The target is a bacterial tRNA-specific adenosine deaminase, an enzyme that converts adenosine to inosine at the wobble position of tRNA. The site spans its N-terminal tail, the helix that follows, a nearby strand and part of a second helix.

Target sequence: MDQPLPTHEDWMQMAIALAEEAGNVGEIPVGAVVVNAMGEVLATGQNRKQRDQNPIAHAEMLAIQTACRRLGHWRLNECTLYVTLEPCPMCTGAIIQARLGLLVYGTPDPKTGTIDSVFDLAASAASNHHLQSLGGVCQEQCREQLQDWFAQHRARKKQQSLVS

The binder is a 122-residue nanobody, starting from: QLQLVESGGGLVQAGGSLRLSCTASGFTLYMGWFRQGPGKEREFVASILWFSGRTYYADSVKGRFTISRDNAKNTLYLQMNSLKSEDTAVYYCATGRLDGGVYNIRYNYDYWGKGTRVTVSS

In silico complex, binder last:
Amino acid sequence: MDQPLPTHEDWMQMAIALAEEAGNVGEIPVGAVVVNAMGEVLATGQNRKQRDQNPIAHAEMLAIQTACRRLGHWRLNECTLYVTLEPCPMCTGAIIQARLGLLVYGTPDPKTGTIDSVFDLAASAASNHHLQSLGGVCQEQCREQLQDWFAQHRARKKQQSLVS
Amino acid sequence: QLQLVESGGGLVQAGGSLRLSCTASGFTLYMGWFRQGPGKEREFVASILWFSGRTYYADSVKGRFTISRDNAKNTLYLQMNSLKSEDTAVYYCATGRLDGGVYNIRYNYDYWGKGTRVTVSS
């Protein structure tokens, strides 16, 4: 076989599709995929905060938990995590604790992102793992997915208040 | 319950062409075609990452077969050209949604169709 492994963009497209599925059922559209060095998908995740009434049910958290369960151990140092939105402090902490080999994210989160936006949590004194990261993969598509969802959600709320 | 329904199989002369279709009833992340010839084990033919469109082929079919999909119809296709008697097999459509184990584009598929028969006569 001389065909190349999937690219970062290929995997991010999968994460975007998972985010879209979450958005279609009323969740903020964030999706995540964990792959290993051989190009195998170990786990996926999508935002489930509302469905599960669980404040830690973020796409990254669910994908990490599933990957570790399937591998039978907690270290993900040979794995890459793809996520459509820059991880928040909670998810960045989980990524550090799982020893993720590479984090790839789509769009920055200027409000709560802790890789490249608010501050670099992985480079902080609180981190005991050197996290490699790459932002901006499919960035415009990831950003527009969130913006379109929020715009559509606002429009529904406005229409409901006019009818009531 | 994800369901896969293949169609398009039949009898065709060597050198001919045939197009298989497979309609999926729900969300898919990747899909593939496999085949099982008489007295042989099931083997990988081609696969596609559903949303990016990246394709992979077995060496035995590369250049002759083309996998494609129509996202709007949730339908997978296999265009088979320059058919040989060795291509005689039951062709299976398969997909992954990560309901099961580890995804591998060549080996690990969660749901399988019942198959459609392709017979290539000389």

Numbering runs sequentially along each chain, with no antibody scheme. All structures and outcomes here are computed predictions, and none reflects a measured affinity.

## Variant 1: positions 51, 99 and 102

F to Y at position 51, D to R at position 99 and V to I at position 102 of the binder: a predicted improvement on the starting design.

Y51 stays against target A17 but leaves Q13. Residue 99 only grazes target R70 in either form, and I102 rests on target E40 and L42 as valine does. Binder Y103 loses its packing against target V41. Isoleucine may fill its space better, and arginine may suit this acidic site, but their contributions cannot be separated. All three mutations carry forward into the incumbent, the best design so far.

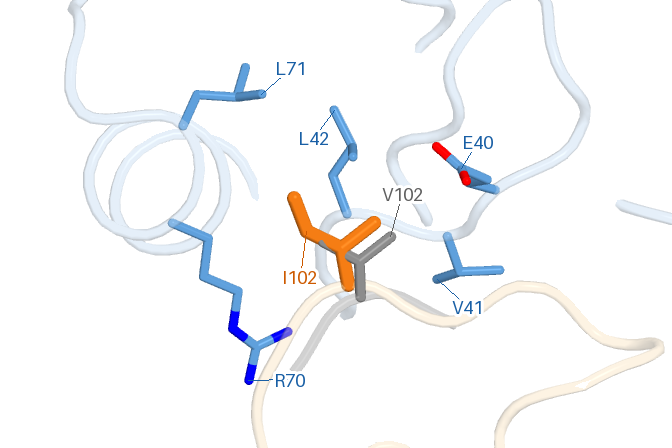
V to I at position 102 near target E40, V41, L42, R70 and L71, with the old side chain gray, the new one orange and target residues blue. In every panel, a dashed line is a polar contact in that particular model; only those that persist from model to model count as bonds in the text.

## Variant 2: position 30

With Y to V at position 30 in place, predicted binding falls sharply.

Y30 only brushes target M14, yet the valine variant cannot be placed reliably on the target. So slight a contact does not explain the loss; the ring may instead support the surrounding binder loops. The incumbent keeps Y30.

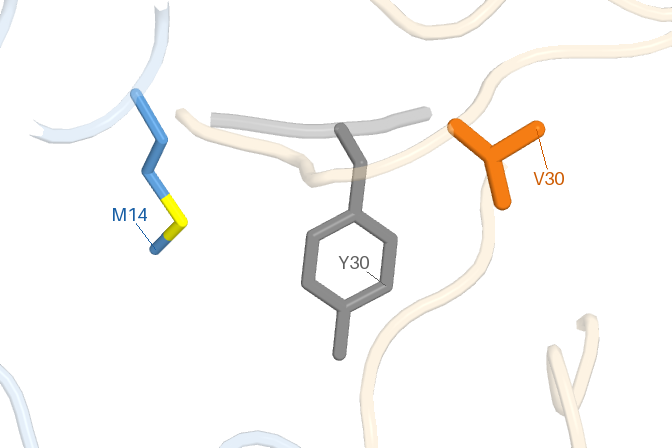
Y to V at position 30, with target M14.

## Variant 3: position 56

Y to V at position 56: a far worse predicted binder.

Y56 lies against Q3 and P6 in the target's tail and hydrogen-bonds to the backbone of P4. The variant yields no dependable model of the complex. Valine has neither a ring to lay against proline nor a hydroxyl to reach the backbone, which plausibly loosens the hold on the tail. Y56 stays.

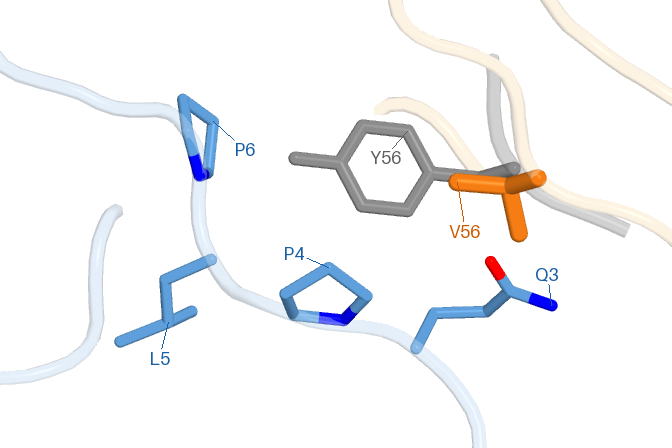
Y to V at position 56, beside target Q3, P4, L5 and P6.

## Variant 4: position 97

Carrying R to D at position 97, the binder is expected to attach more firmly.

Neither residue makes lasting contact with the target, but neighbouring binder L98 gains a backbone hydrogen bond to target R70. The effect looks indirect: aspartate may settle the loop, or ease the concentration of positive charge around binder R99 and target R70. D97 joins the incumbent.

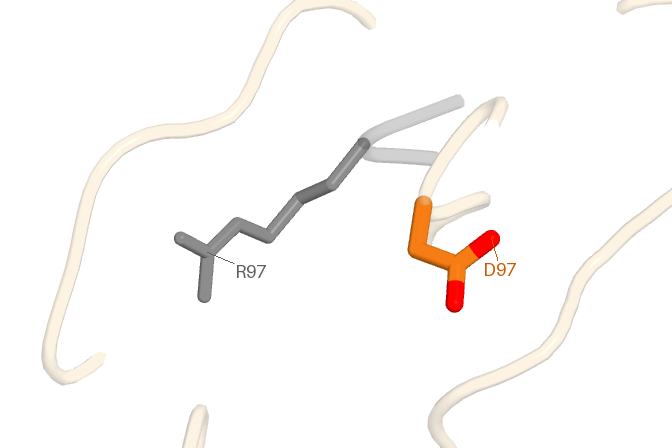
R to D at position 97, with no target residue near enough to draw.

## Variant 5: position 27

F to R at position 27 is a large predicted regression from the incumbent.

F27 covers A17, L18 and E21 on the target's first helix. Arginine forms a salt bridge with E21 but gives up A17 and L18. The charge pair apparently cannot repay the loss of hydrophobic packing, and F27 is kept.

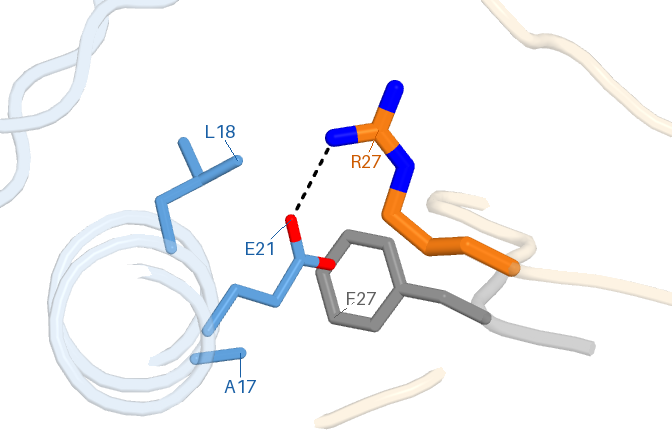
F to R at position 27, with target A17, L18 and E21.

## Variant 6: positions 52, 54 and 102

With S to G at position 52, R to N at position 54 and I to N at position 102 in place, modelled binding drops steeply.

In the incumbent, target D10 takes a hydrogen bond from binder S52 and a salt bridge from R54, while I102 leans on target E40 and L42. The variant has no trustworthy docked arrangement. It removes the hydroxyl, the positive charge and the hydrophobic side chain together, so any of them could be responsible. None of the mutations is retained.

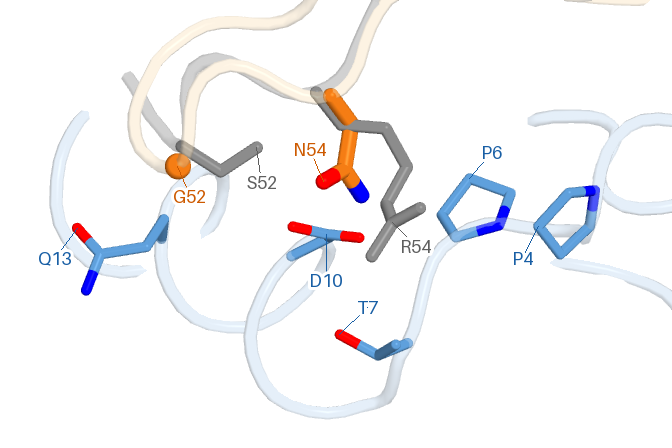
R to N at position 54 and S to G at position 52, overlaid on the earlier design's pose with target P4, P6, T7, D10 and Q13.

## Variant 7: position 103

Y to R at position 103: essentially no change in predicted binding.

Both residues hydrogen-bond to target V41 backbone to backbone, which probably explains the tolerance for such a different side chain. Binder R99 gains a salt bridge to target E21 and I102 reaches target R70, without a clear net benefit. The incumbent stands.

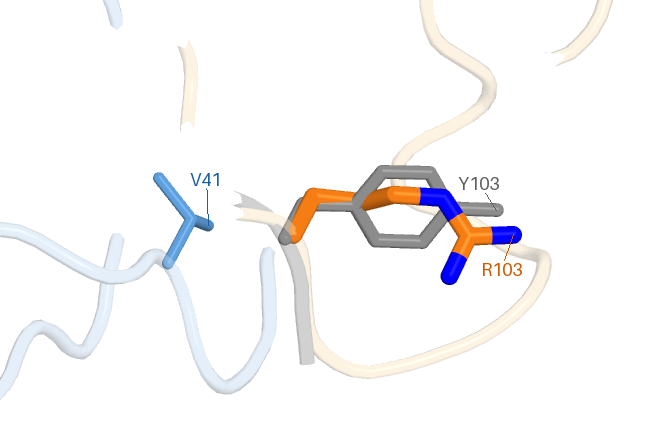
Y to R at position 103, beside target V41.

## Variant 8: position 49

Carrying L to V at position 49, the binder is predicted to attach far less firmly.

L49 sits against target P6 and D10, and with valine the binder finds no convincing position. The replacement is still hydrophobic, but it is shorter and branches closer to the backbone, so reach and shape seem to matter here. L49 remains.

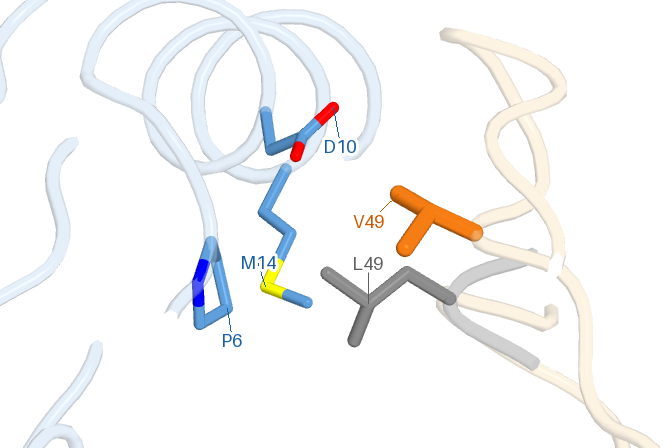
L to V at position 49, with target P6, D10 and M14.

## Variant 9: positions 54, 56 and 102

R to F at position 54, Y to I at position 56 and I to Q at position 102: a large computed regression from the incumbent.

F54 keeps contact with target P6 and D10 and adds L5, but the salt bridge is gone. I56 retains target Q3 while losing P6 and the hydrogen bond to P4. Q102 merely skims target V41 and L42, and binder L49 comes away from D10. These losses probably outweigh the added packing, though no one mutation can be blamed. The variant is dropped.

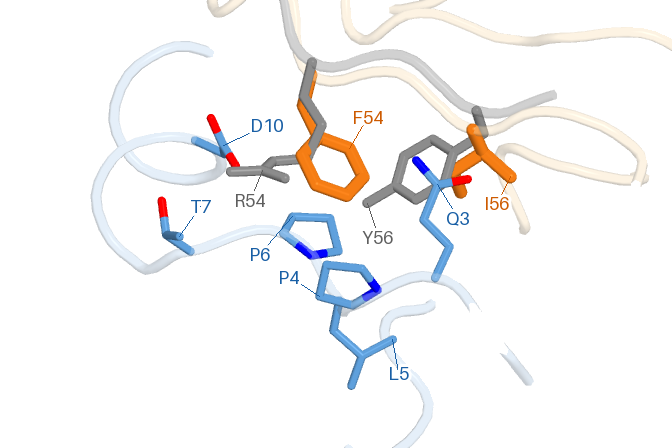
R to F at position 54 and Y to I at position 56, with target Q3, P4, L5, P6, T7 and D10.

## Variant 10: position 56

With Y to S at position 56 in place, predicted binding falls a long way.

Serine keeps only a glancing contact with target Q3, losing tyrosine's packing on P6 and its bond to P4. Binder Y57 also loses its backbone hydrogen bond to Q3, while I102 picks up target R70. A hydroxyl alone appears insufficient without the ring to carry it out to the tail. Y56 is kept.

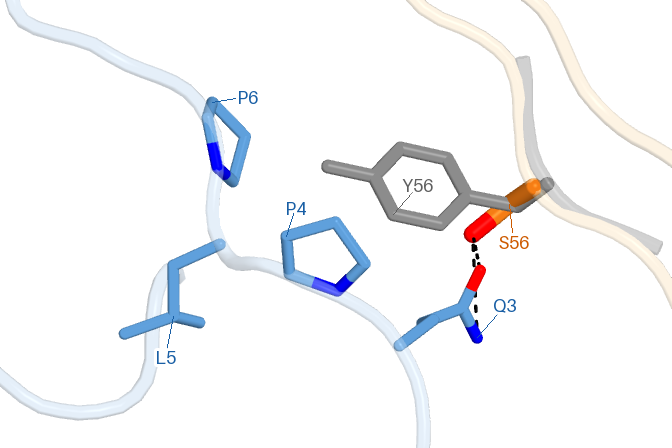
Y to S at position 56, beside target Q3, P4, L5 and P6.

## Variant 11: position 28

T to V at position 28: a better predicted binder.

Neither residue touches the target consistently, so the contacts do not explain the gain. Exchanging a hydroxyl for a methyl group may favor the loop shape that presents binder F27 and L29. V28 enters the incumbent.

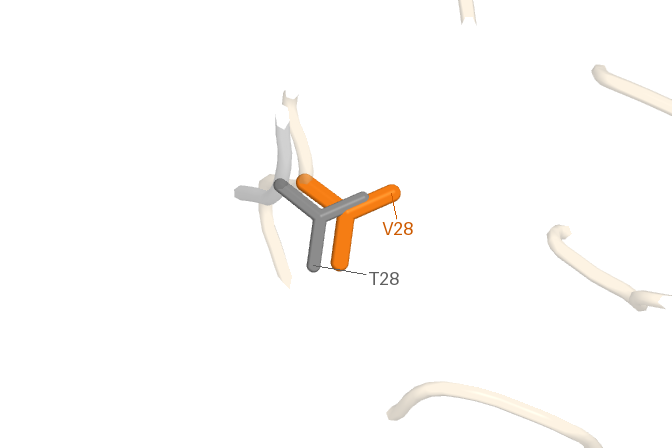
T to V at position 28, with no target residue in drawing range.

## Variant 12: positions 97, 99 and 102

Carrying D to R at position 97, R to D at position 99 and I to V at position 102, the binder is expected to attach much less firmly.

These mutations restore the loop's starting sequence. Residue 97 still has no stable contact, residue 99 loses its backbone hydrogen bond to target R70, and V102 makes only faint contacts. Binder L98 loses its packing against target V41 and T44 and its own bond to R70. New backbone bonds form from binder L98 to target T44 and from G100 to R70, and binder N104 meets target E40. The loop seems to settle into a poorer fit, and the incumbent is unchanged.

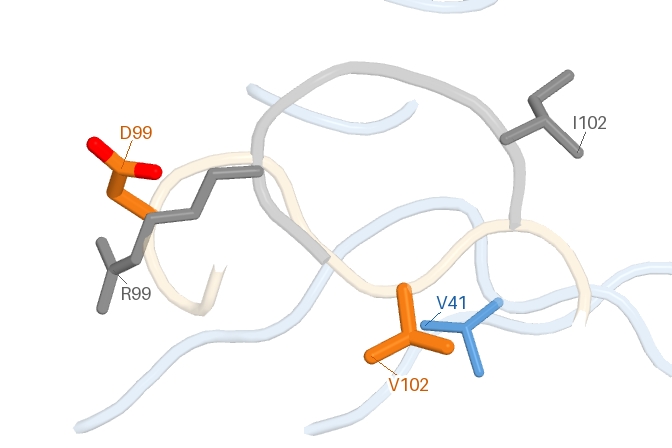
I to V at position 102 and R to D at position 99, with the old binder overlaid on the new pose and target V41 drawn.

## Variant 13: positions 51, 99 and 102

Y to F at position 51, R to D at position 99 and I to V at position 102 amount to a predicted regression from the incumbent.

Residue 51 keeps target Q13 and A17, and residue 99 keeps its backbone bond to R70, but V102 no longer reaches target L42. Binder L98 leaves target V41 and T44, and L49 leaves D10, although Y103 regains packing on V41. This reversal of variant 1 supports those mutations as a group, and they stay.

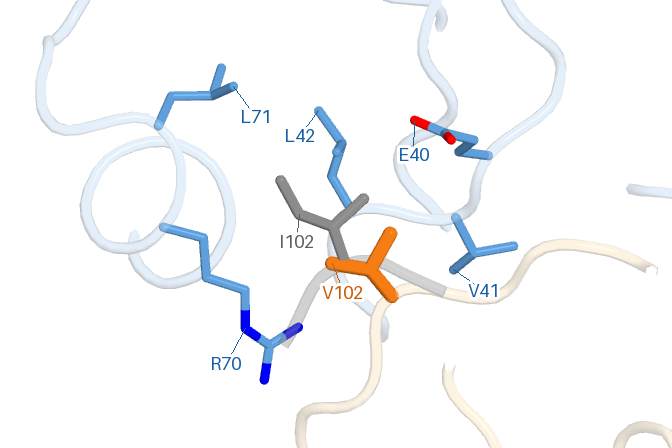
I to V at position 102, with target E40, V41, L42, R70 and L71.

## Variant 14: position 29

With L to F at position 29 in place, computed binding falls.

Both side chains lie against target M14 and L18, so the differences appear elsewhere. Binder F27 loses target E21, and R54 and Y56 lose P6, while R99 gains a salt bridge to E21 and I102 meets R70. The bulkier ring may shift the binder along the site. L29 is retained.

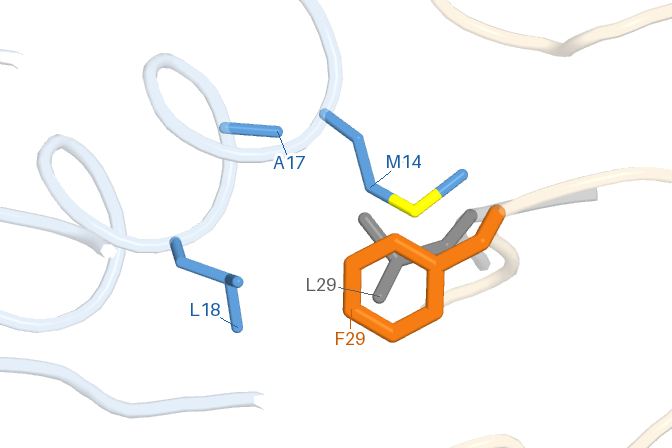
L to F at position 29, with target M14, A17 and L18.

## Variant 15: position 101

G to Q at position 101: a much worse binder by prediction.

The backbone hydrogen bond to target R70 survives, so the contacts leave this loss unexplained. The loop may need backbone angles or close spacing that glycine allows most easily. G101 stays.

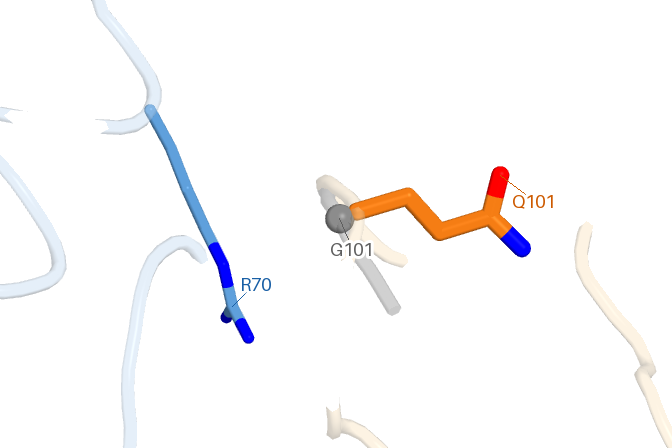
G to Q at position 101, beside target R70.

## Variant 16: position 101

Carrying G to A at position 101, the binder is predicted to hold the target far less firmly.

Alanine only grazes target V41 and R70. The backbone bond to R70 passes to binder G100, and L98 loses its packing on V41. Since even a methyl group is costly, the likely problem for both replacements is having a side chain at all. The incumbent keeps glycine.

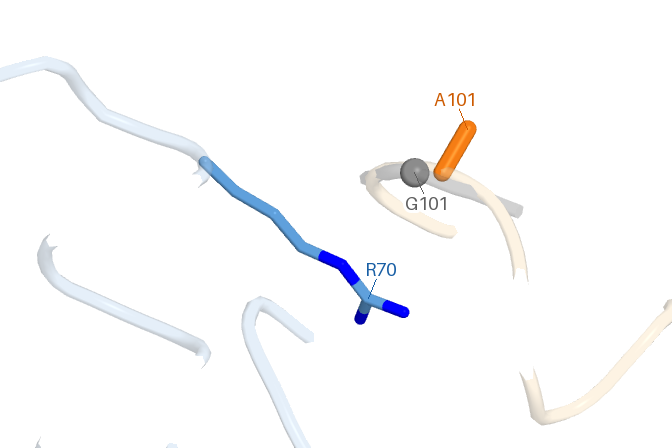
G to A at position 101, beside target R70.

## The final design

The best design is variant 11, predicted to bind far better than the start. It carries T to V at position 28, F to Y at position 51, R to D at position 97, D to R at position 99 and V to I at position 102, and its interface is modelled with confidence.

Final sequence: QLQLVESGGGLVQAGGSLRLSCTASGFVLYMGWFRQGPGKEREFVASILWYSGRTYYADSVKGRFTISRDNAKNTLYLQMNSLKSEDTAVYYCATGDLRGGIYNIRYNYDYWGKGTRVTVSS

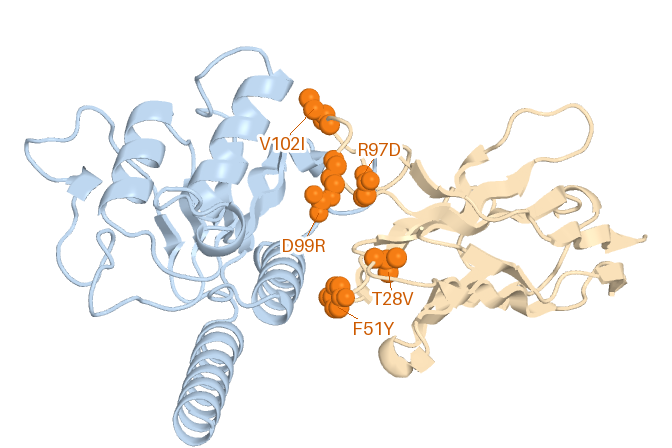
The whole final complex, with the target pale blue, the binder pale orange and side chains that differ from the start as orange spheres.

## What this target wants

At the target's tail and the start of its first helix, the predictions favor side chains with reach: tyrosine at binder position 56, whose ring and hydroxyl engage Q3, P4 and P6, and leucine at 49 against P6 and D10. Binder S52 and R54 offer D10 a hydrogen bond and a positive charge, though neither is tested alone. Farther along the helix, they favor hydrophobic packing from phenylalanine at 27 and leucine at 29, with an aromatic residue at 51 alongside.

At the target's strand and R70, the favored binder loop packs through L98 and I102 and hydrogen-bonds through its backbone, with glycine at 101. Position 103 accepts tyrosine or arginine. Binder V28, Y30 and D97 are also preferred despite little or no contact, possibly because they shape the loops.

The predictions argue against shortening residues 30, 49 or 56, enlarging 29 to phenylalanine, adding a side chain at 101, or trading the hydrophobic packing at 27 for a salt bridge.